User: The target is the RNA polymerase alpha subunit C-terminal domain-containing protein of Bacteroides fragilis, possibly just one domain of it. The binder is a nanobody, and numbering runs sequentially along each chain.

Target: MTLEQADEDIPWLTVKLLSLNLLTELNLETRIKNCLRTLGIITVEDLLRYIKRGGGMRCLSGSRNFGAKSCKTLILELEKIGVMDSDGDSQLFKYIE

Starting nanobody: QVQLQESGGGLVQAGGSLRLSCAASGNTFSRLNMGWYRQAPGKERELVASILPRGITNYADSVKGRFTISRDNAKNTVYLQMNSLKPEDTAVYYCAASPAGNLAVFWGRPSDVDYWGQGTQVTVSS

Predicted starting complex, target first:
């Protein structure tokens, strides 16, 4: 990939960030963690892929125990680790298919 | 708005140590991606070290093992401990910050960084 010559560290650093385990890196209630596990969401990559395929963070609020407040909590925790802004956007999305 | 103020620069002999500090204004420090960049005369500004709010770090190859970035969210301050200094480390050192979700500071892309300090001079004499 030609971008790797100018930005070789970005793919490696991107893999590092996408591989972060949400269930250990975020301060989440057990209820929220269980919802994420049920959806097969373990890593940052899993979450961003789910969001991208579902048309936004709100796709998670279809769970009976995962409403708008839980989405806001999740966004806040992702902001605290540096990977997402307060609106639920991230530069990491451009590396998700 | 975020304002960044560096301190701790100066003149040091090769092999010596310095510790730089960067105080950030505002109540958003715990959600900032932070870093230190440097610019030697006639050169482009380059990443030295960067750190995400929860302590994930990135270092330039030229400083690995000699420099350590850290942050104290309670004091709204990021630090750069510089050990085993070389004349090649002589530069103006800049504190940098971007909001979470903008990873330019972490990746070392200075053109996309949101906030810069005024810089502090580090001079390493032989």
């Amino acid at each position: 990939m030609t971008l790797e010559q100018a930005d070789e560290d970005i793919p490696w650093l991107t893999v590092k960030l996408l591989s972060l385990n949400l269930l250990t890196e975020l301060n989440l209630e057990t209820r929220i963690k269980n919802c994420l596990r049920t959806l097969g969401i373990i890593t940052v990559e899993d979450l961003l892929r789910y969001i991208k395929r579902g048309g936004g963070m709100r796709c998670l609020s279809g769970s009976r125990n995962f409403g708008a407040k839980s989405c806001k909590t999740l966004i806040l925790e992702l902001e605290k680790i540096g990977v997402m802004d307060s609106d639920g956007d991230s530069q990491l999305f451009k590396y998700i298919e | 708005q975020v304002q960044l103020q560096e301190s701790g620069g100066g003149l040091v002999q090769a092999g010596g140590s310095l510790r730089l500090s960067c105080a950030a204004s505002g109540n958003t420090f715990s959600r900032l991606n932070m870093g230190w960049y440097r610019q030697a005369p006639g050169k482009e500004r380059e990443l030295v070290a960067s750190i995400l709010p929860r302590g994930i770090t990135n270092y330039a190859d030229s400083v690995k093992g000699r420099f350590t970035i850290s942050r104290d969210n309670a004091k709204n301050t990021v630090y750069l401990q510089m050990n085993s200094l070389k004349p090649e480390d002589t530069a103006v050192y800049y504190c940098a910050a971007s909001p979470a979700g903008n990873l330019a500071v972490f990746w070392g892309r200075p053109s996309d960084v949101d906030y810069w300090g005024q810089g502090t001079q580090v001079t390493v004499s032989s």

What does the site look like?

Expert: Target helices supply hydrophobic L13, L17, I81 and L92, along with K16, E25, E79, K80 and Q91. Loops add L20, G82 and V83. Every structure and outcome here is computed, not measured.

User: The first trial is L52E, in the nanobody's CDR2, where the leucine just grazes target L17 and I81. Tell me if it compromises binding.

Expert: Yes, predicted binding is severely compromised, and no reliable complex emerges. A carboxylate beside those hydrophobic residues probably gives up water with nothing to compensate. The starting design remains the running best.

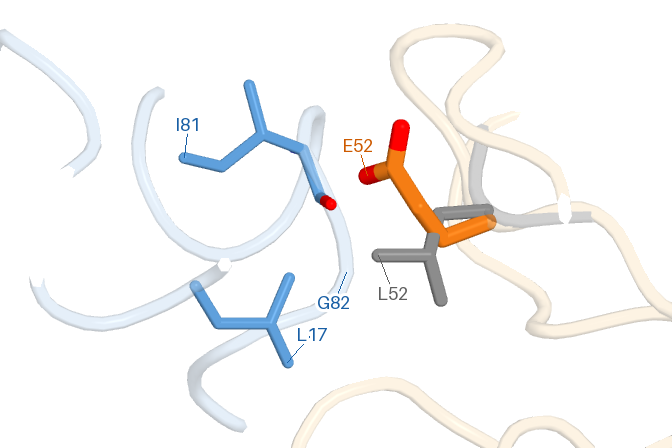
L52E laid onto the earlier pose near target L17, I81 and G82, with the old side chain gray, the new one orange and target residues blue. In every panel, a dashed line is a polar contact in that particular model; some don't hold up in repeat predictions, and the text doesn't count them.

User: R54, also in CDR2, hydrogen-bonds to the backbone of target E25 and rests on I81. How does R54I affect the thermodynamic favourability of binding?

Expert: It is predicted to go up. Isoleucine gives up the hydrogen bond but lies against both E25 and I81. A compact nonpolar group may suit this surface better than a long, flexible, charged one. R54I joins the running best.

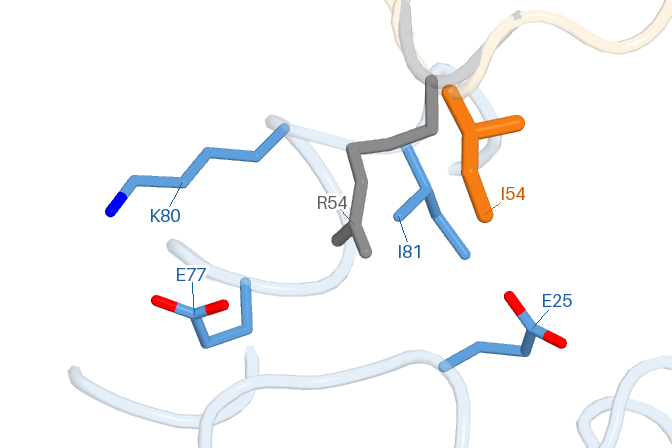
R54I with target E25, E77, K80 and I81.

User: In CDR3, L103 contacts target L17 and L92, and its backbone hydrogen-bonds to Q91. Suppose L103I were introduced. What would happen to binding?

Expert: It would weaken, by the prediction, so leucine stays. Isoleucine keeps the hydrogen bond and touches Q91 and L92, but misses L17. Binder A104 gains a backbone hydrogen bond to Q91, while binder W107 loses contact with that residue. Branching closer to the backbone may be the wrong shape for reaching L17.

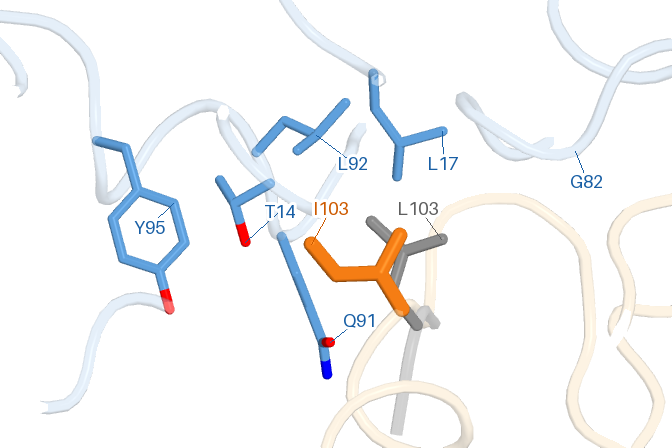
L103I among target T14, L17, G82, Q91, L92 and Y95.

User: G101 in CDR3 makes backbone-to-backbone hydrogen bonds with target G82 and Q91. Is complex formation favoured or disfavoured by G101N?

Expert: Strongly disfavoured in the model, which finds no convincing way to seat the nanobody. Glycine lets backbones approach closely and adopts angles that strain other residues, so a side chain here probably disrupts the pairing. Glycine is retained.

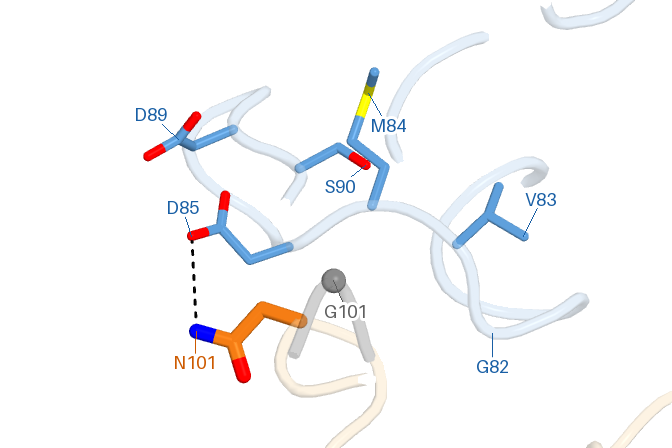
G101N beside target G82, V83, M84, D85, D89 and S90.

User: P53 in CDR2 sits against target K80, I81 and G82. Where does the P53Q variant land relative to the running best?

Expert: Far below it in predicted binding, without a dependable docked structure. Proline's compact ring probably both fits this spot and holds the loop in shape, which a flexible glutamine cannot easily do. The substitution is dropped.

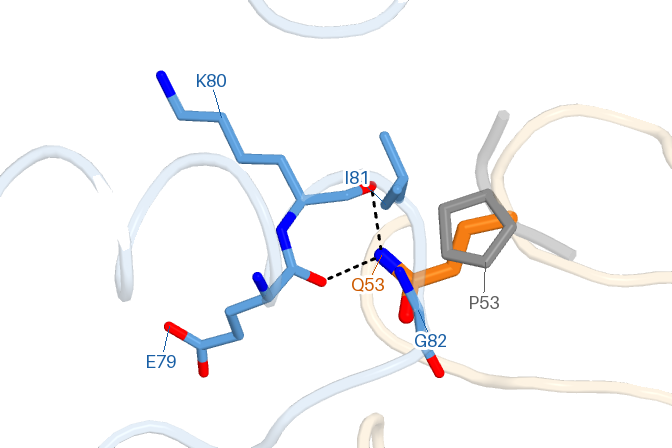
P53Q next to target E79, K80, I81 and G82.

User: A100 in CDR3 touches target E79 and G82. Tell me if A100P compromises binding.

Expert: It doesn't; it strengthens predicted binding and is carried forward. Proline touches the same residues, while binder R31 loses its packing and salt bridge with E79. The contacts don't explain the gain, but proline may stiffen the loop in its binding shape just ahead of G101.

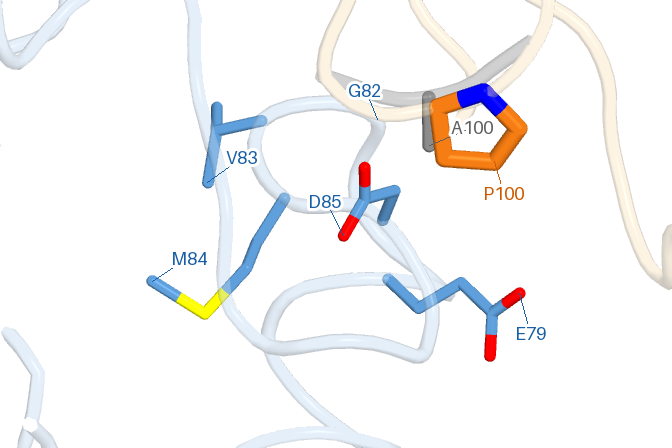
A100P with target E79, G82, V83, M84 and D85.

User: Binder P53 now rests on target I81 and G82. How is the favourability of binding affected by P53L?

Expert: It goes down sharply in the prediction, so proline stays. Leucine still touches I81 and G82, and binder W107 even picks up target P11 and T14, so the contacts don't account for the drop. With both a polar and a nonpolar replacement faring badly, the ring itself seems to matter.

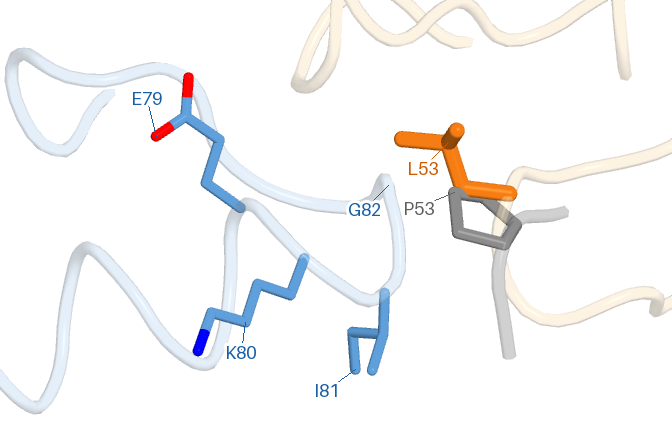
P53L next to target E79, K80, I81 and G82.

User: N33 in CDR1 lies against target G82 and hydrogen-bonds to its backbone. Suppose N33L were introduced. What would happen?

Expert: Binding would be expected to weaken greatly. Leucine still touches G82 but cannot make the hydrogen bond, probably leaving a backbone group covered and unpaired. Elsewhere, binder R31 regains its packing and salt bridge with E79, while binder L52 loses L17 and W107 loses Q91. Asparagine is kept.

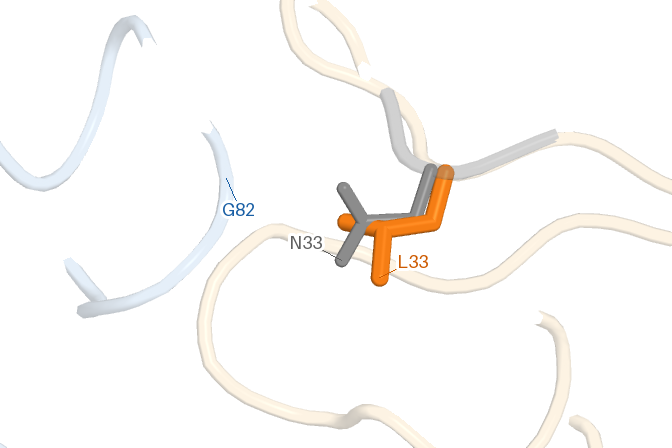
N33L beside target G82.

User: Binder L103 still contacts target L17 and L92, with its backbone bonded to Q91. Is complex formation favoured or disfavoured by L103F?

Expert: Favoured, according to the prediction. Phenylalanine preserves all of that and adds packing against V83 and Q91. Its broad ring probably fills this largely hydrophobic recess more completely. L103F becomes part of the running best.

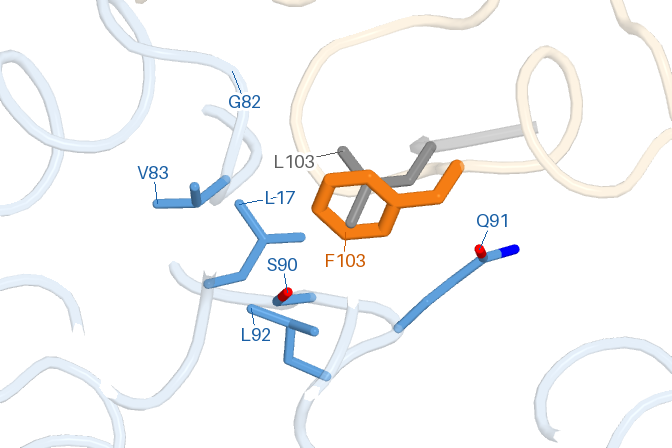
L103F among target L17, G82, V83, S90, Q91 and L92.

User: Where does G101T land relative to the running best? The binder's glycine is still pairing its backbone with target G82 and Q91.

Expert: Far below it in computed binding, with no trustworthy arrangement of the two proteins. As with asparagine, the likely problem is too little room or backbone freedom for a side chain. Glycine remains.

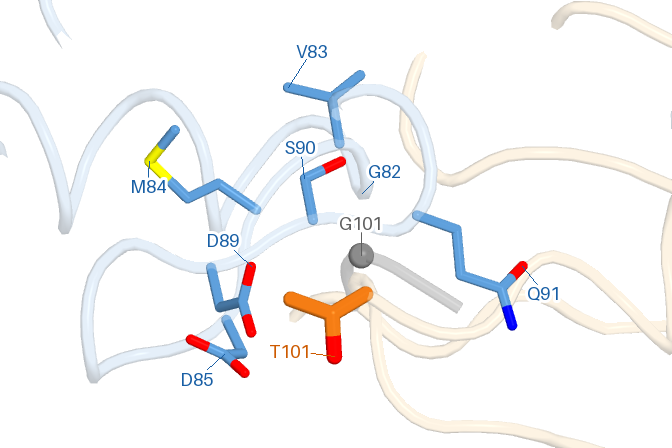
G101T laid onto the earlier pose near target G82, V83, M84, D85, D89, S90 and Q91.

User: Binder F103 nestles against target L17, V83, Q91 and L92, with a backbone hydrogen bond to Q91. Tell me if F103E compromises binding.

Expert: Yes, predicted binding is badly compromised, and the model cannot settle on a complex. Glutamate would presumably bury a charge among nonpolar side chains while giving up the ring's packing. It is discarded.

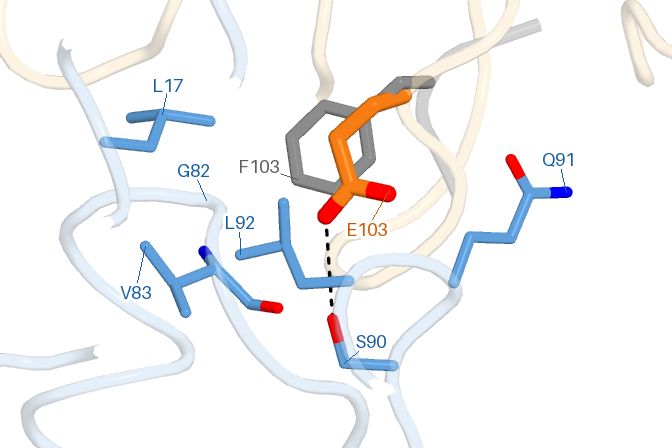
F103E among target L17, G82, V83, S90, Q91 and L92.

User: How is the favourability of binding affected by F103M, which replaces the same ring in that recess?

Expert: It is computed to fall steeply, and the nanobody's placement becomes uncertain. Methionine is hydrophobic, so polarity is an unlikely cause. Given that leucine also outperforms isoleucine, shape appears important, and a slender, flexible chain may fill the space poorly. Phenylalanine stays.

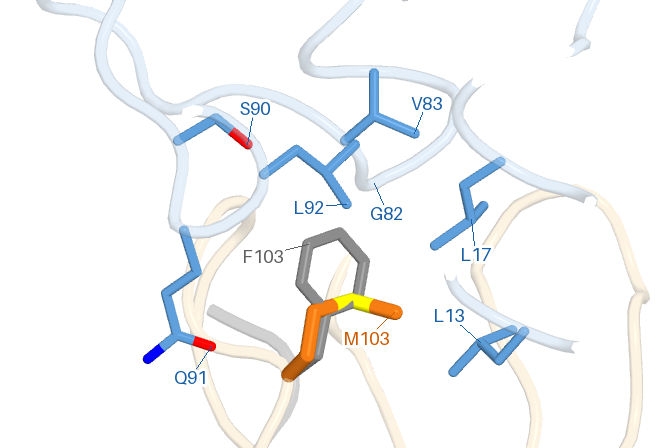
F103M laid onto the earlier pose near target L13, L17, G82, V83, S90, Q91 and L92.

User: Suppose F103N were introduced, with an amide replacing the ring that touches target L17, V83, Q91 and L92. What would happen to binding?

Expert: It would probably weaken drastically, as no credible complex is predicted. Asparagine branches like leucine but is polar, which suggests the recess needs nonpolar character as well as the right shape. The running best is unchanged.

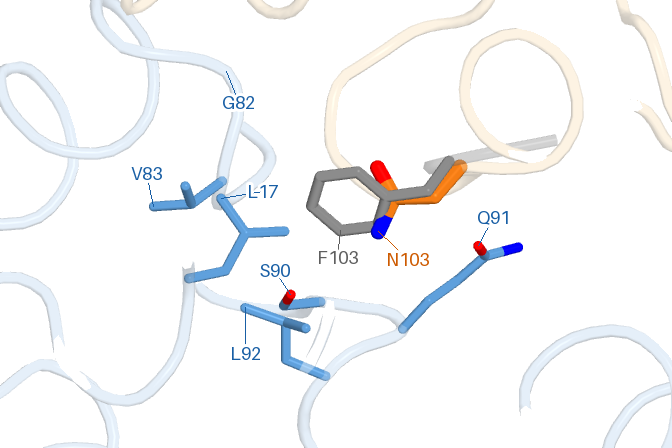
F103N laid onto the earlier pose near target L17, G82, V83, S90, Q91 and L92.

User: In the running best, N58 of CDR2 only brushes target I10 and W12. Is complex formation favoured or disfavoured by N58F?

Expert: Neither; predicted formation is essentially unaffected. The ring does settle against W12, but a contact at the rim may stay too exposed to add much. The substitution is not adopted.

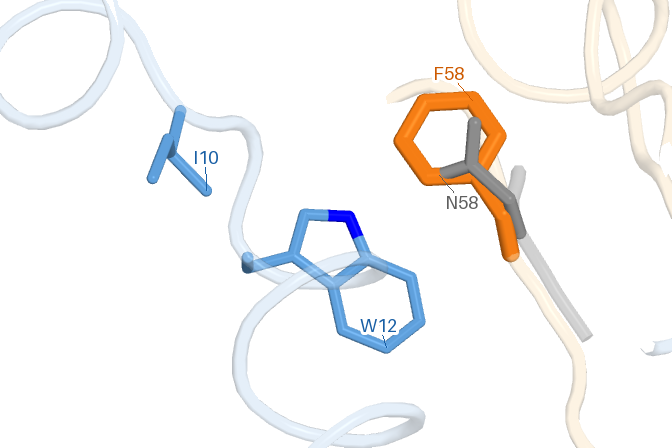
N58F with target I10 and W12.

User: Its neighbour T57 makes only glancing contact with target W12. Where does the T57D variant land relative to the running best?

Expert: About on par in predicted binding, so threonine stays. Aspartate likewise hardly reaches W12, and its charge probably remains in water. Binder N102 loses its hydrogen bond to target Q91 without evident cost.

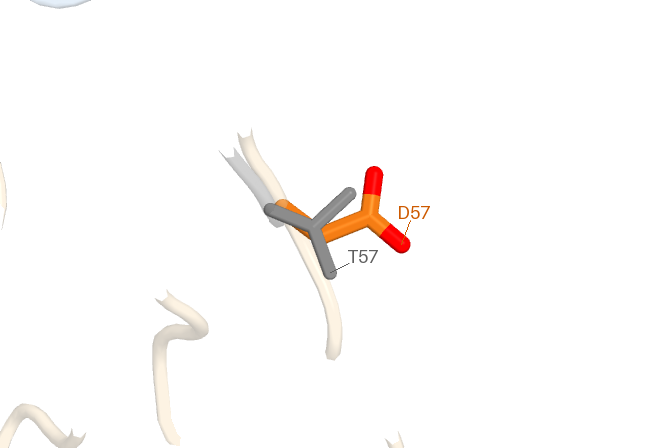
T57D, with no target residue close enough to be drawn.

User: I54 in CDR2 now lies against target L20, E25 and I81. Tell me if I54M compromises binding.

Expert: No, predicted binding is about the same. Methionine keeps only the I81 contact, which suggests that nonpolar cover there matters more than reaching L20 or E25. With nothing gained, isoleucine is retained.

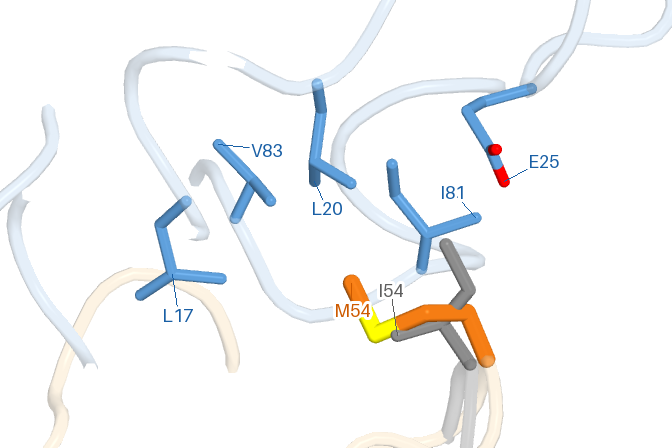
I54M with target L17, L20, E25, I81 and V83.

User: Which design is best overall?

Expert: The one carrying R54I, A100P and L103F. It is predicted to bind far better than the starting nanobody, and its interface is modelled with confidence.

Final sequence: QVQLQESGGGLVQAGGSLRLSCAASGNTFSRLNMGWYRQAPGKERELVASILPIGITNYADSVKGRFTISRDNAKNTVYLQMNSLKPEDTAVYYCAASPPGNFAVFWGRPSDVDYWGQGTQVTVSS

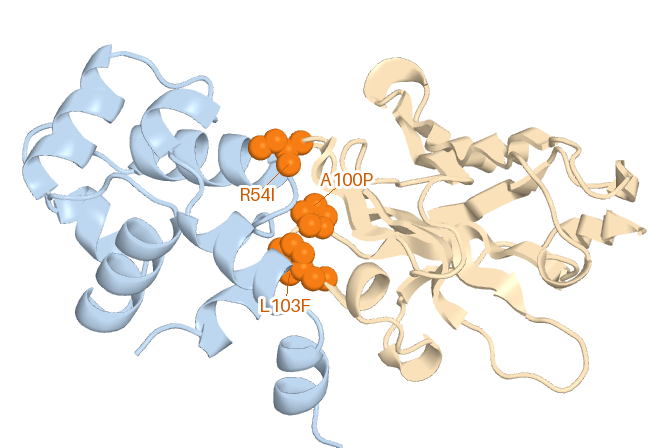
The whole final complex, with the target pale blue, the binder pale orange and side chains that differ from the start as orange spheres.

User: What does this target want from a binder?

Expert: The predictions favour close backbone pairing supported by well-shaped hydrophobic packing. Binder position 101 needs glycine to meet the backbone of target G82 and Q91, and 33 does well with asparagine bonded to G82. Position 103 prefers phenylalanine against L17, V83, Q91 and L92. Proline suits both 53 and 100, near G82, while leucine at 52 and isoleucine or methionine at 54 suit the nonpolar surface around L17 and I81. The rim positions 57 and 58 tolerate the changes tried but gain nothing.

The models argue against negative charge at 52 or 103, side chains at 101, replacing P53 and giving up the N33 hydrogen bond. At 103, avoid polar groups, and don't assume that any hydrophobic side chain will do.